Antibody changes at a loop-and-helix site on a molybdopterin synthase subunit

An aspartate, one of a closely spaced pair in a surface loop, is the landmark of this site, which runs on across a second loop and a helical face. The target is the molybdopterin synthase sulfur carrier subunit from Betaproteobacteria, and the binder is an antibody Fv. All structures and effects described here are computed, with each design judged at its predicted interface, and none has been measured.

Target sequence: MLHILYFGHLVDALGTASEDFELPQTQTTVAGLCAILAERGAVWHEALIGNKSLKITVNKQFVDTDNLLKDGDEVAFVAFMVG

Starting antibody: VH: DVQLQESGPSLVKPSQTLSLTCSVTGDSITSRKWSWIRKFPGNRLEYMGYVYYDGTTNYNPSLKSRISITRDTSKNQYYLDLNSVTTEDTATYYCANSRDGYWGQGTLVTVSA VL: DIVLTQSPATLSVTPGNSVSLSCRASQSVSIVLHWYQQKSHESPRLLIKYASTLESGIPSRFRGRGRGTRFRLSINSVETEDFGMYFCQQSFSVPRTFGGGTKLEIK

The two are predicted to dock like this:
Amino acid sequence: MLHILYFGHLVDALGTASEDFELPQTQTTVAGLCAILAERGAVWHEALIGNKSLKITVNKQFVDTDNLLKDGDEVAFVAFMVG
Amino acid sequence: DVQLQESGPSLVKPSQTLSLTCSVTGDSITSRKWSWIRKFPGNRLEYMGYVYYDGTTNYNPSLKSRISITRDTSKNQYYLDLNSVTTEDTATYYCANSRDGYWGQGTLVTVSA
Amino acid sequence: DIVLTQSPATLSVTPGNSVSLSCRASQSVSIVLHWYQQKSHESPRLLIKYASTLESGIPSRFRGRGRGTRFRLSINSVETEDFGMYFCQQSFSVPRTFGGGTKLEIK
């Protein structure tokens, strides 16, 4: 179970500030998580795949999308500015 | 203008360690993952592993006992060591950044007695 | 490991015609599937990321589609500069894996 946090304008855009999320399988990357969440709709896809300004932390450390996710991880998505 | 350049020997004998250097210019290696990828004869590509700024590594399980990827942030370089090579390790070796959008030119390493 | 199977292994085409290349994953990779081109004596070049997003500087005649386990790369009106090897690559799971490649060659 991941604990996912959304910050900045993402809260308004996505309609939530946090959620618990069950990983579909072991060895899933941050890119995998973003792709699964993006399947929810166009707003999610733009926010998590299309947003070049997106910052991501895992357990309060900045990471890129290749970072491996483990059960119990805290994942934060932060978007401060467009462009 | 990010550039990556592989360097090291082009010929290594079986049972020795294959050692390569990747020199990065135009970007700092301090905040990204940096990878080694190899291409075997016959065009098969294999992702070997990566190293983070802090020295954290992740290796392809098929290589786990033989591979070491390290870096020197002061030189903006990272390294591949592959132990106990055999002729099956003959390949073109590439260094690449975390998105694989920037690749080196590749260096052919032949493992031969 | 997630196995990516590309077909056909070789595709011969006359410039000006269109082609479609296939990549099948052994299990779902959602949309985390990327396409690379490698011409002779060059390093691989990223064409498409996340199944369908064209990389900056890549001509619009390249298009990607698919999700889950089945993906295609289309090239409309093939140009002589397009001949070479094409690889799919997934980053959904560790380790990242590549397909075996499709060689696009002049007919």
């Amino acid at each position: 179970m991941l604990h996912i946090l959304y910050f900045g304008h993402l809260v308004d855009a996505l309609g939530t500030a946090s959620e618990d999320f069950e990983l579909p399988q072991t060895q899933t990357t941050v890119a995998g998580l973003c792709a699964i969440l993006a399947e929810r709709g166009a707003v999610w896809h733009e926010a998590l795949i299309g947003n070049k300004s997106l910052k991501i932390t895992v357990n309060k450390q900045f990471v890129d999308t290749d970072n491996l996710l483990k059960d119990g991880d805290e994942v934060a998505f932060v978007a401060f500015m467009v462009g | 203008d990010v550039q990556l350049q592989e360097s090291g020997p082009s010929l290594v004998k079986p049972s020795q360690t294959l050692s390569l250097t990747c020199s990065v210019t135009g970007d700092s290696i301090t905040s990204r993952k940096w990878s080694w990828i190899r291409k075997f004869p016959g065009n098969r590509l294999e992702y070997m592993g990566y190293v983070y700024y802090d020295g954290t590594t992740n290796y392809n399980p098929s290589l786990k006992s033989r591979i070491s990827i390290t870096r020197d942030t002061s030189k903006n370089q990272y390294y591949l060591d592959l132990n106990s090579v055999t002729t099956e390790d003959t390949a073109t070796y590439y260094c690449a950044n975390s998105r694989d959008g920037y690749w080196g030119q590749g260096t052919l390493v032949t493992v031969s007695a | 490991d997630i196995v990516l199977t590309q077909s056909p292994a070789t595709l011969s085409v006359t410039p000006g015609n269109s082609v479609s290349l296939s990549c099948r994953a052994s299990q779902s990779v959602s949309i985390v599937l990327h396409w690379y081109q490698q011409k002779s004596h060059e390093s691989p070049r990223l064409l498409i990321k996340y199944a369908s997003t064209l990389e900056s500087g890549i001509p619009s005649r390249f298009r990607g589609r698919g999700r889950g386990t089945r993906f295609r790369l289309s090239i409309n009106s093939v140009e002589t500069e397009d001949f070479g090897m094409y690889f799919c690559q997934q980053s959904f799971s560790v380790p990242r894996t590549f397909g075996g490649g499709t060689k696009l060659e002049i007919k």

Numbering runs sequentially along each chain and follows no antibody convention. Antibody residues are marked heavy or light, and all others belong to the target. At the outset, heavy K33 and light R96 form salt bridges with the two aspartates, D64 and D66. Light CDR-L3 follows the loop from Q25 to T29, while CDR-L1 meets the helix at A31, A35 and E39. Each candidate is built on the baseline, the best design so far, and compared with it.

Candidate 1. Heavy K33→N, in CDR-H1, is predicted to boost binding. The lysine lay against D64 and D66 and paired with the charge of D64, whereas the asparagine hydrogen-bonds to N67. Nearby, heavy Y52 gains contact with N67, heavy Y53 meets V63, and heavy S98 hydrogen-bonds to D66. A shorter polar side chain may let its neighbors settle onto the loop, repaying the lost salt bridge. This becomes the baseline.

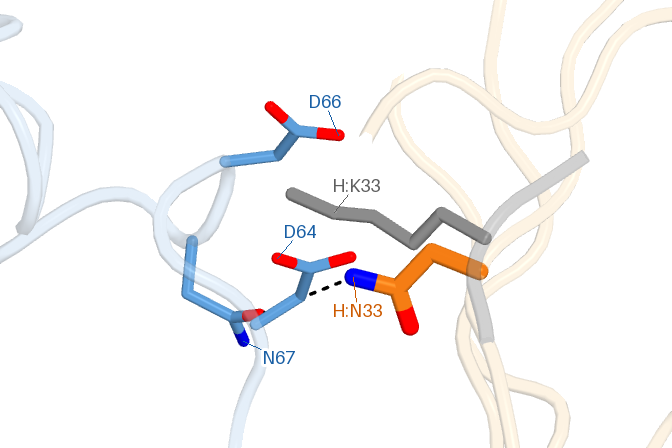
Heavy K33→N beside D64, D66 and N67, with the old side chain in gray, the new one in orange and target residues in blue. In every panel, a dashed line is a polar contact in that particular model; a bond that most other predictions lack is treated as absent in the text.

Candidate 2. Light S93→T and light V94→P, both in CDR-L3, are together predicted to diminish binding sharply. In the baseline, the serine rests against Q27, and the valine touches L68 and shares a backbone hydrogen bond with Q27. The altered antibody cannot be placed reliably on the target. Proline restricts the backbone and lacks an amide hydrogen, so it could disrupt that pairing, but the threonine may also contribute. Neither change is kept.

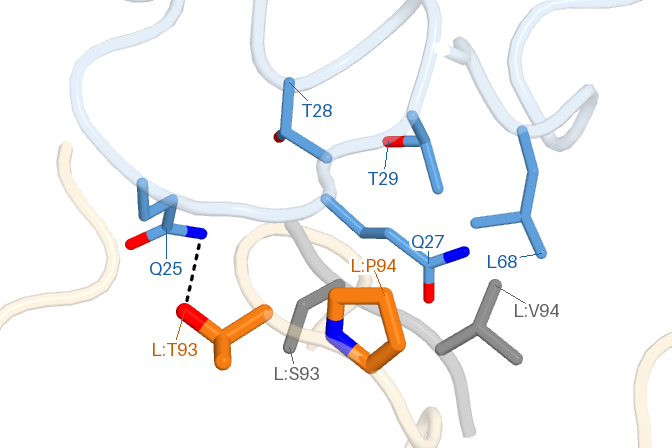
Light V94→P and light S93→T, shown with Q25, Q27, T28, T29 and L68.

Candidate 3. With light R96→Y, in CDR-L3, predicted binding is about level. The salt bridge to D66 gives way to a tyrosine that hydrogen-bonds to D66 and lies against both it and T29. Further hydrogen bonds link heavy Y50 to D66, light S30 to the A35 backbone, and light S93 to Q25. These seem to offset the lost charge pair, suggesting that D66 accepts a neutral donor about as readily as a cation. The baseline stays.

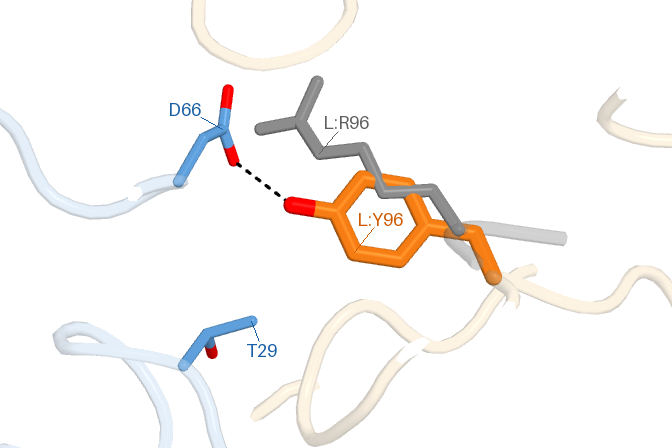
Light R96→Y, shown with T29 and D66.

Candidate 4. Heavy N33→S combined with light S93→T brings a large drop in predicted binding. The heavy serine hydrogen-bonds to D64 where the asparagine reached N67, and the light threonine keeps the contact with Q27. These contacts do not explain so large a loss. Threonine at light 93 has now appeared in two poor candidates, and its branch may sit awkwardly beside the target loop, but it has not been tested alone. The pair is dropped.

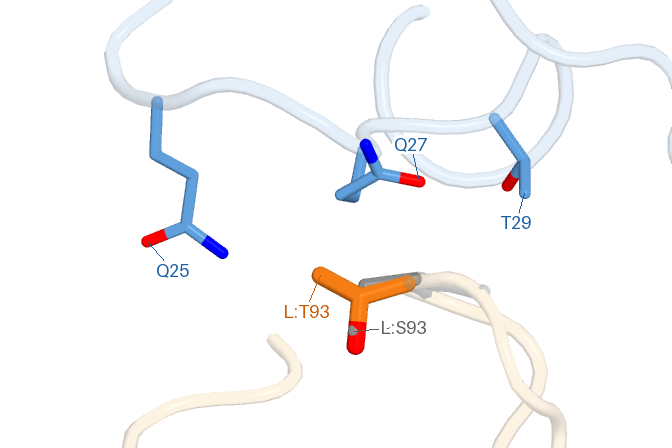
Light S93→T, shown with Q25, Q27 and T29.

Candidate 5. Heavy R99→F in CDR-H3 and light F92→L in CDR-L3 are predicted to diminish binding greatly. The arginine had rested against D64. The light phenylalanine had covered Q25, G32 and I36 while its backbone hydrogen-bonded to T29. No dependable bound arrangement emerges for the candidate. Glycine leaves room on a helix surface that a flat ring may fill better than leucine, though placing a nonpolar ring beside D64 could also be costly. Both changes are set aside.

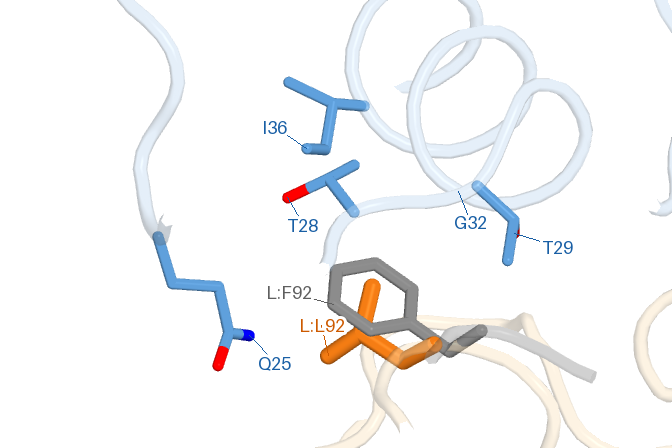
Light F92→L, shown with Q25, T28, T29, G32 and I36.

Candidate 6. Light I31→L, in CDR-L1, is predicted to diminish binding. Isoleucine touches the nonpolar A35 and I49, but leucine leaves both for the charged E39. Across the interface, heavy N33 gains contact with D66 and heavy S98 loses its hydrogen bond to it. The two isomers are the same size, so the position of the branch probably decides how well each fits the helical face. Isoleucine stays.

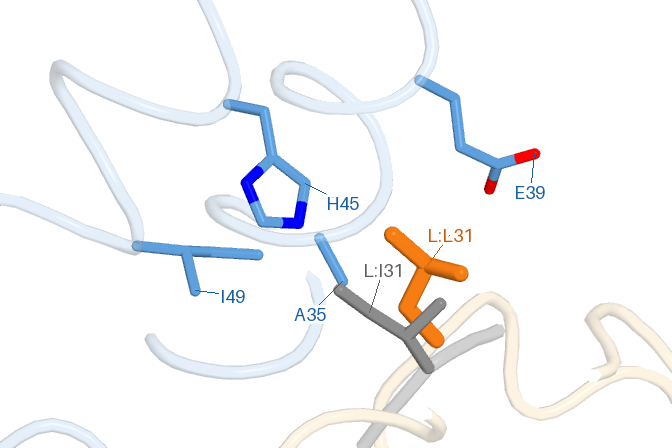
Light I31→L, shown with A35, E39, H45 and I49.

Candidate 7. Pairing heavy N33→Q with light F92→Y leaves predicted binding far below the baseline. Glutamine lies against D64 and gives up the hydrogen bond to N67. Tyrosine retains the backbone bonds to T29 and the contacts with G32 and I36 but loses Q25, and light S93 slips away from Q27. The added hydroxyl may disturb the fit of CDR-L3, or the longer amide may crowd the acidic loop. The two effects cannot be separated, and the baseline holds.

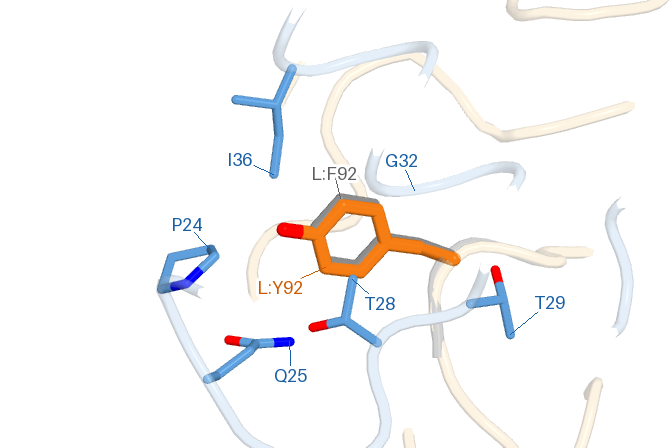
Light F92→Y, shown with P24, Q25, T28, T29, G32 and I36.

Candidate 8. Heavy R99→W together with light S93→A is predicted to diminish binding steeply. Tryptophan touches T65 where arginine touched D64, and heavy N33 picks up a hydrogen bond to D64. Alanine still meets Q27. The bulk of the indole or the missing serine hydroxyl could be responsible, but these modest contact shifts do not settle it. Neither change goes forward.

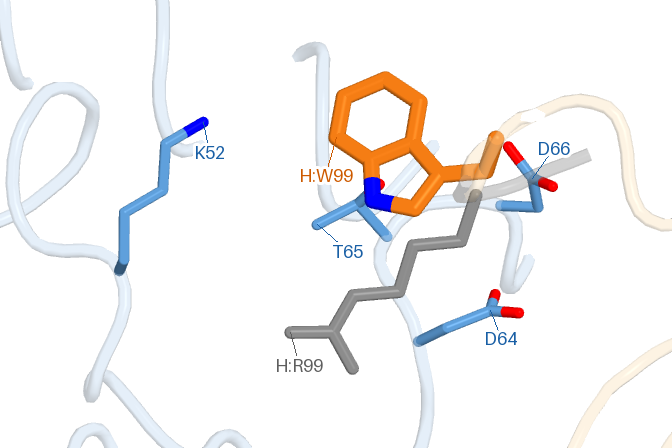
Heavy R99→W, shown with K52, D64, T65 and D66.

Candidate 9. Heavy Y53→F, in CDR-H2, lowers predicted binding. Both rings lie against Q61, F62 and V63, so the contacts offer no explanation. The hydroxyl may simply suit a partly exposed position better than a bare ring does. Tyrosine is retained.

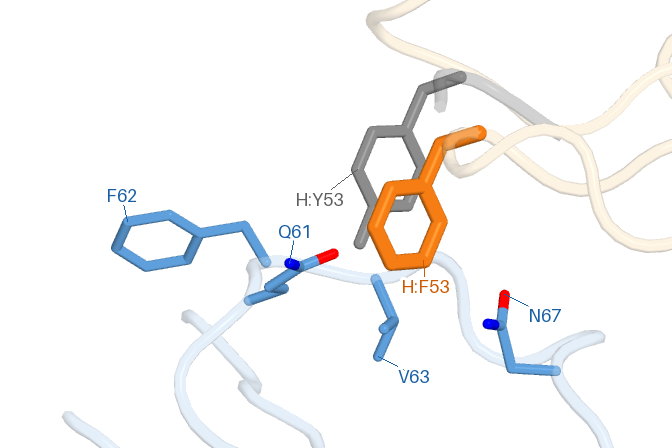
Heavy Y53→F, shown with Q61, F62, V63 and N67.

Candidate 10. Light F92→G and light R96→E are jointly predicted to diminish binding by a wide margin. The candidate has no well-defined position on the target. Glycine removes the ring that covered Q25, G32 and I36, and may loosen the backbone that binds T29. Glutamate puts a negative charge where arginine paired with D66, inviting repulsion. Either could account for the loss, and both are discarded.

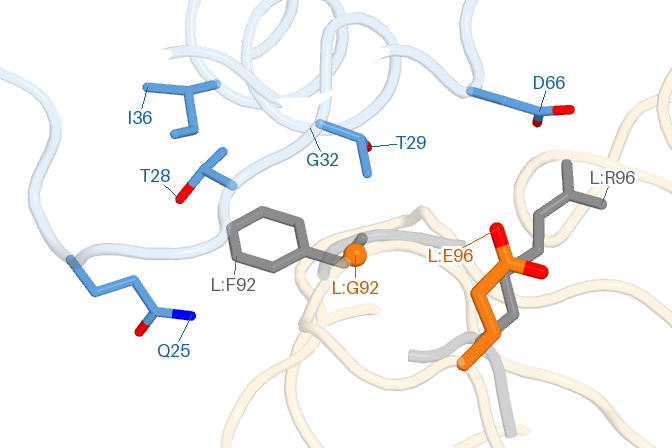
Light F92→G and light R96→E, laid onto the earlier design's pose, with Q25, T28, T29, G32, I36 and D66.

Candidate 11. Heavy N33→S with light R96→Y is predicted to boost binding. Serine trades the hydrogen bond to N67 for one to D64 and also touches D66. Tyrosine again replaces the salt bridge with a hydrogen bond to D66 and contacts with T29 and D66. Three bonds to the target backbone appear: heavy Y50 to D66, heavy Y52 to D64, and light S30 to A35. Since the tyrosine alone made little difference, the gain seems to need the serine, perhaps in cooperation with it. This also points more strongly to light S93→T as the problem in candidate 4. Both changes enter the baseline.

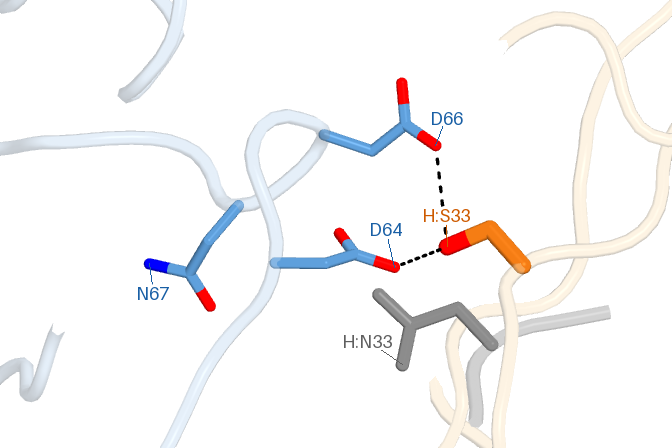
Heavy N33→S, shown with D64, D66 and N67.

Candidate 12. Light V32→K in CDR-L1, combined with light F92→G, causes a steep fall in predicted binding. Valine had touched A31, and phenylalanine had spanned Q25, G32 and I36, but the candidate's placement is too uncertain to assign new contacts. A long, charged lysine seems ill suited to the small nonpolar A31. Every candidate lacking light F92 has also fared badly, though always with a second change present. The baseline is unchanged.

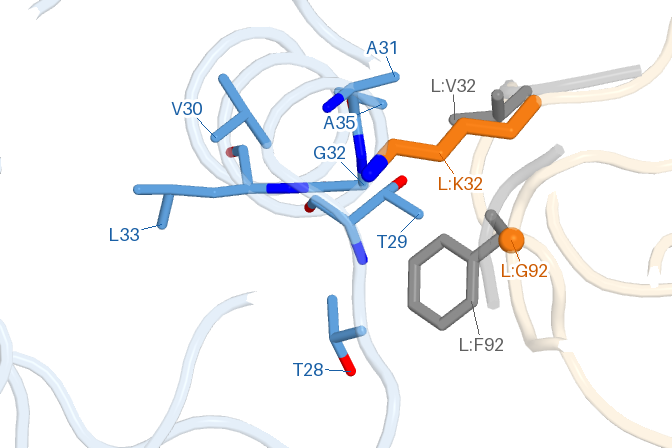
Light F92→G and light V32→K, laid onto the earlier design's pose, with T28, T29, V30, A31, G32, L33 and A35.

Candidate 13. Heavy Y52→A in CDR-H2 and light V32→A are predicted to boost binding. The tyrosine had touched V63, D64, D66 and N67, hydrogen-bonding to N67 and the D64 backbone, while its replacement makes no lasting contact. Alanine at light 32 only grazes A31 and A35, where valine sat against A31. Meanwhile, heavy R99 gains a salt bridge to D64, and light S30 bonds to the I36 backbone. Heavy S33 now lies against D64, giving up its earlier hydrogen bond there and its close packing with D66, and light I31 loses I49. Removing bulk may let the antibody reseat more favorably, although neither alanine can be credited alone. The pair becomes the baseline.

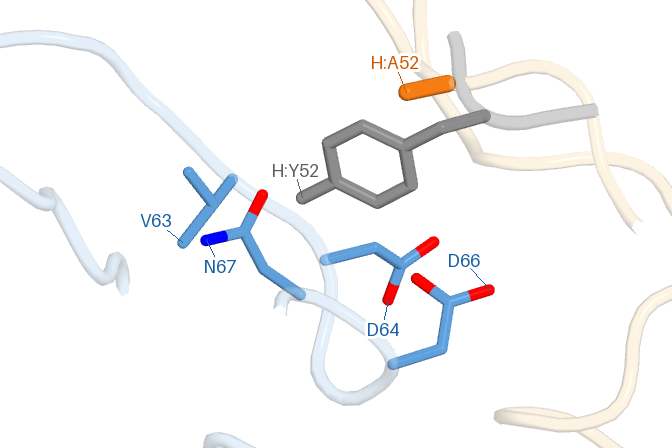
Heavy Y52→A, shown with V63, D64, D66 and N67.

Candidate 14. Heavy R99→Y leaves predicted binding essentially unchanged. The salt bridge and contact with D64 disappear, and the ring meets T65. Heavy S33 shifts to hydrogen-bond with D64 and rest against D66, losing its bond to the latter, and light S93 bonds to Q25. These adjustments may compensate for the missing charge. Aromatic character alone is therefore an unlikely explanation for candidates 5 and 8, although their baseline differed. Arginine stays.

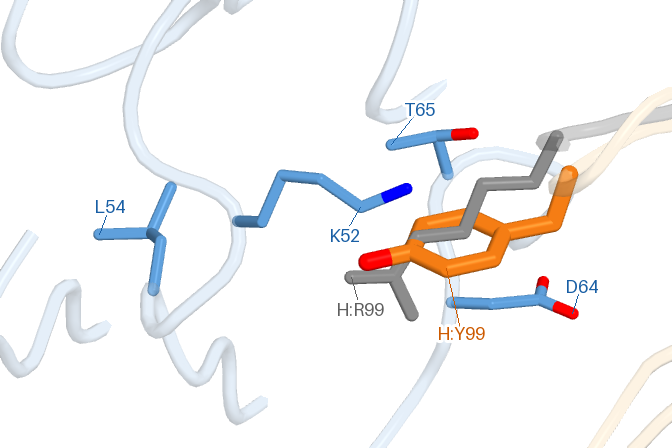
Heavy R99→Y, shown with K52, L54, D64 and T65.

Candidate 15. Light S30→T, in CDR-L1, is predicted to diminish binding. Serine nestles against A35 and hydrogen-bonds to E39 and the backbones of A35 and I36, whereas threonine only brushes these three residues. Heavy R99 gains contact with T65 and a bond to the L54 backbone, apparently without making up the loss. The extra methyl probably keeps the hydroxyl from getting close enough to the helix. Serine is kept.

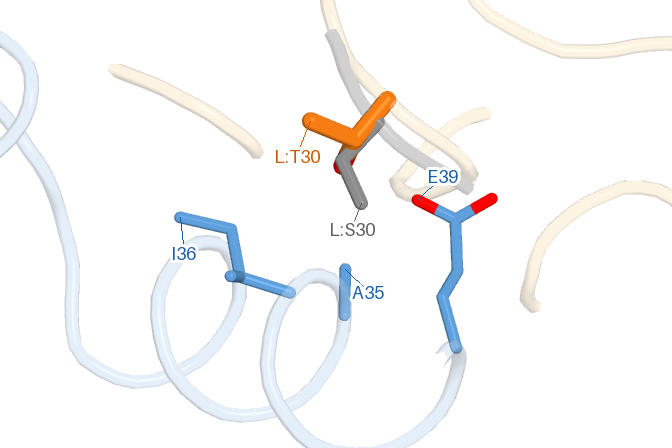
Light S30→T, shown with A35, I36 and E39.

The best design overall is candidate 13, which carries heavy K33→S, heavy Y52→A, light V32→A and light R96→Y relative to the start. It is predicted to bind far better than the starting antibody, and its interface is modelled with confidence.

Final antibody: VH: DVQLQESGPSLVKPSQTLSLTCSVTGDSITSRSWSWIRKFPGNRLEYMGYVAYDGTTNYNPSLKSRISITRDTSKNQYYLDLNSVTTEDTATYYCANSRDGYWGQGTLVTVSA VL: DIVLTQSPATLSVTPGNSVSLSCRASQSVSIALHWYQQKSHESPRLLIKYASTLESGIPSRFRGRGRGTRFRLSINSVETEDFGMYFCQQSFSVPYTFGGGTKLEIK

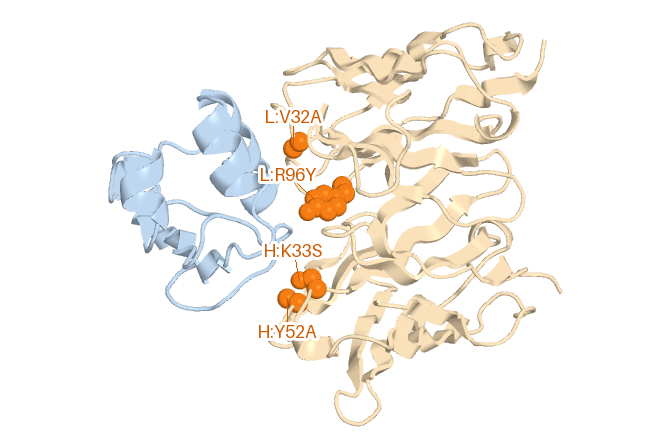
The final complex, with the target in pale blue, the antibody in pale orange and the side chains that differ from the start as orange spheres.

Along the target's Q25 to T29 loop, the predictions favor backbone pairing, with light S91 and F92 bonding to T29 and light V94 to Q27. They favor keeping the ring of light F92 over P24, Q25, G32 and I36, and serine at light 93. Replacements at light 92 to 94 all accompanied large predicted losses, although none was tested alone.

On the helix, the predictions favor exact shape: an unbranched serine at light 30 for hydrogen bonding, isoleucine at light 31, and a small nonpolar residue at light 32. Light Y50 covers A35 and I49, and framework light R67 pairs with E39. Threonine at light 30 and leucine at light 31 are best avoided, conservative as they look.

Around D64 and D66, the predictions favor hydrogen-bonding side chains with room to settle, and positive charge appears optional. The preferred combination is serine at heavy 33, tyrosines at heavy 50 and light 96, and alanine at heavy 52, with heavy Y53 keeping its hydroxyl beside F62 and V63. Heavy 99 takes arginine or tyrosine about equally well. A long side chain at heavy 33 looks less suitable, and on chemical grounds so does an acidic residue facing D66.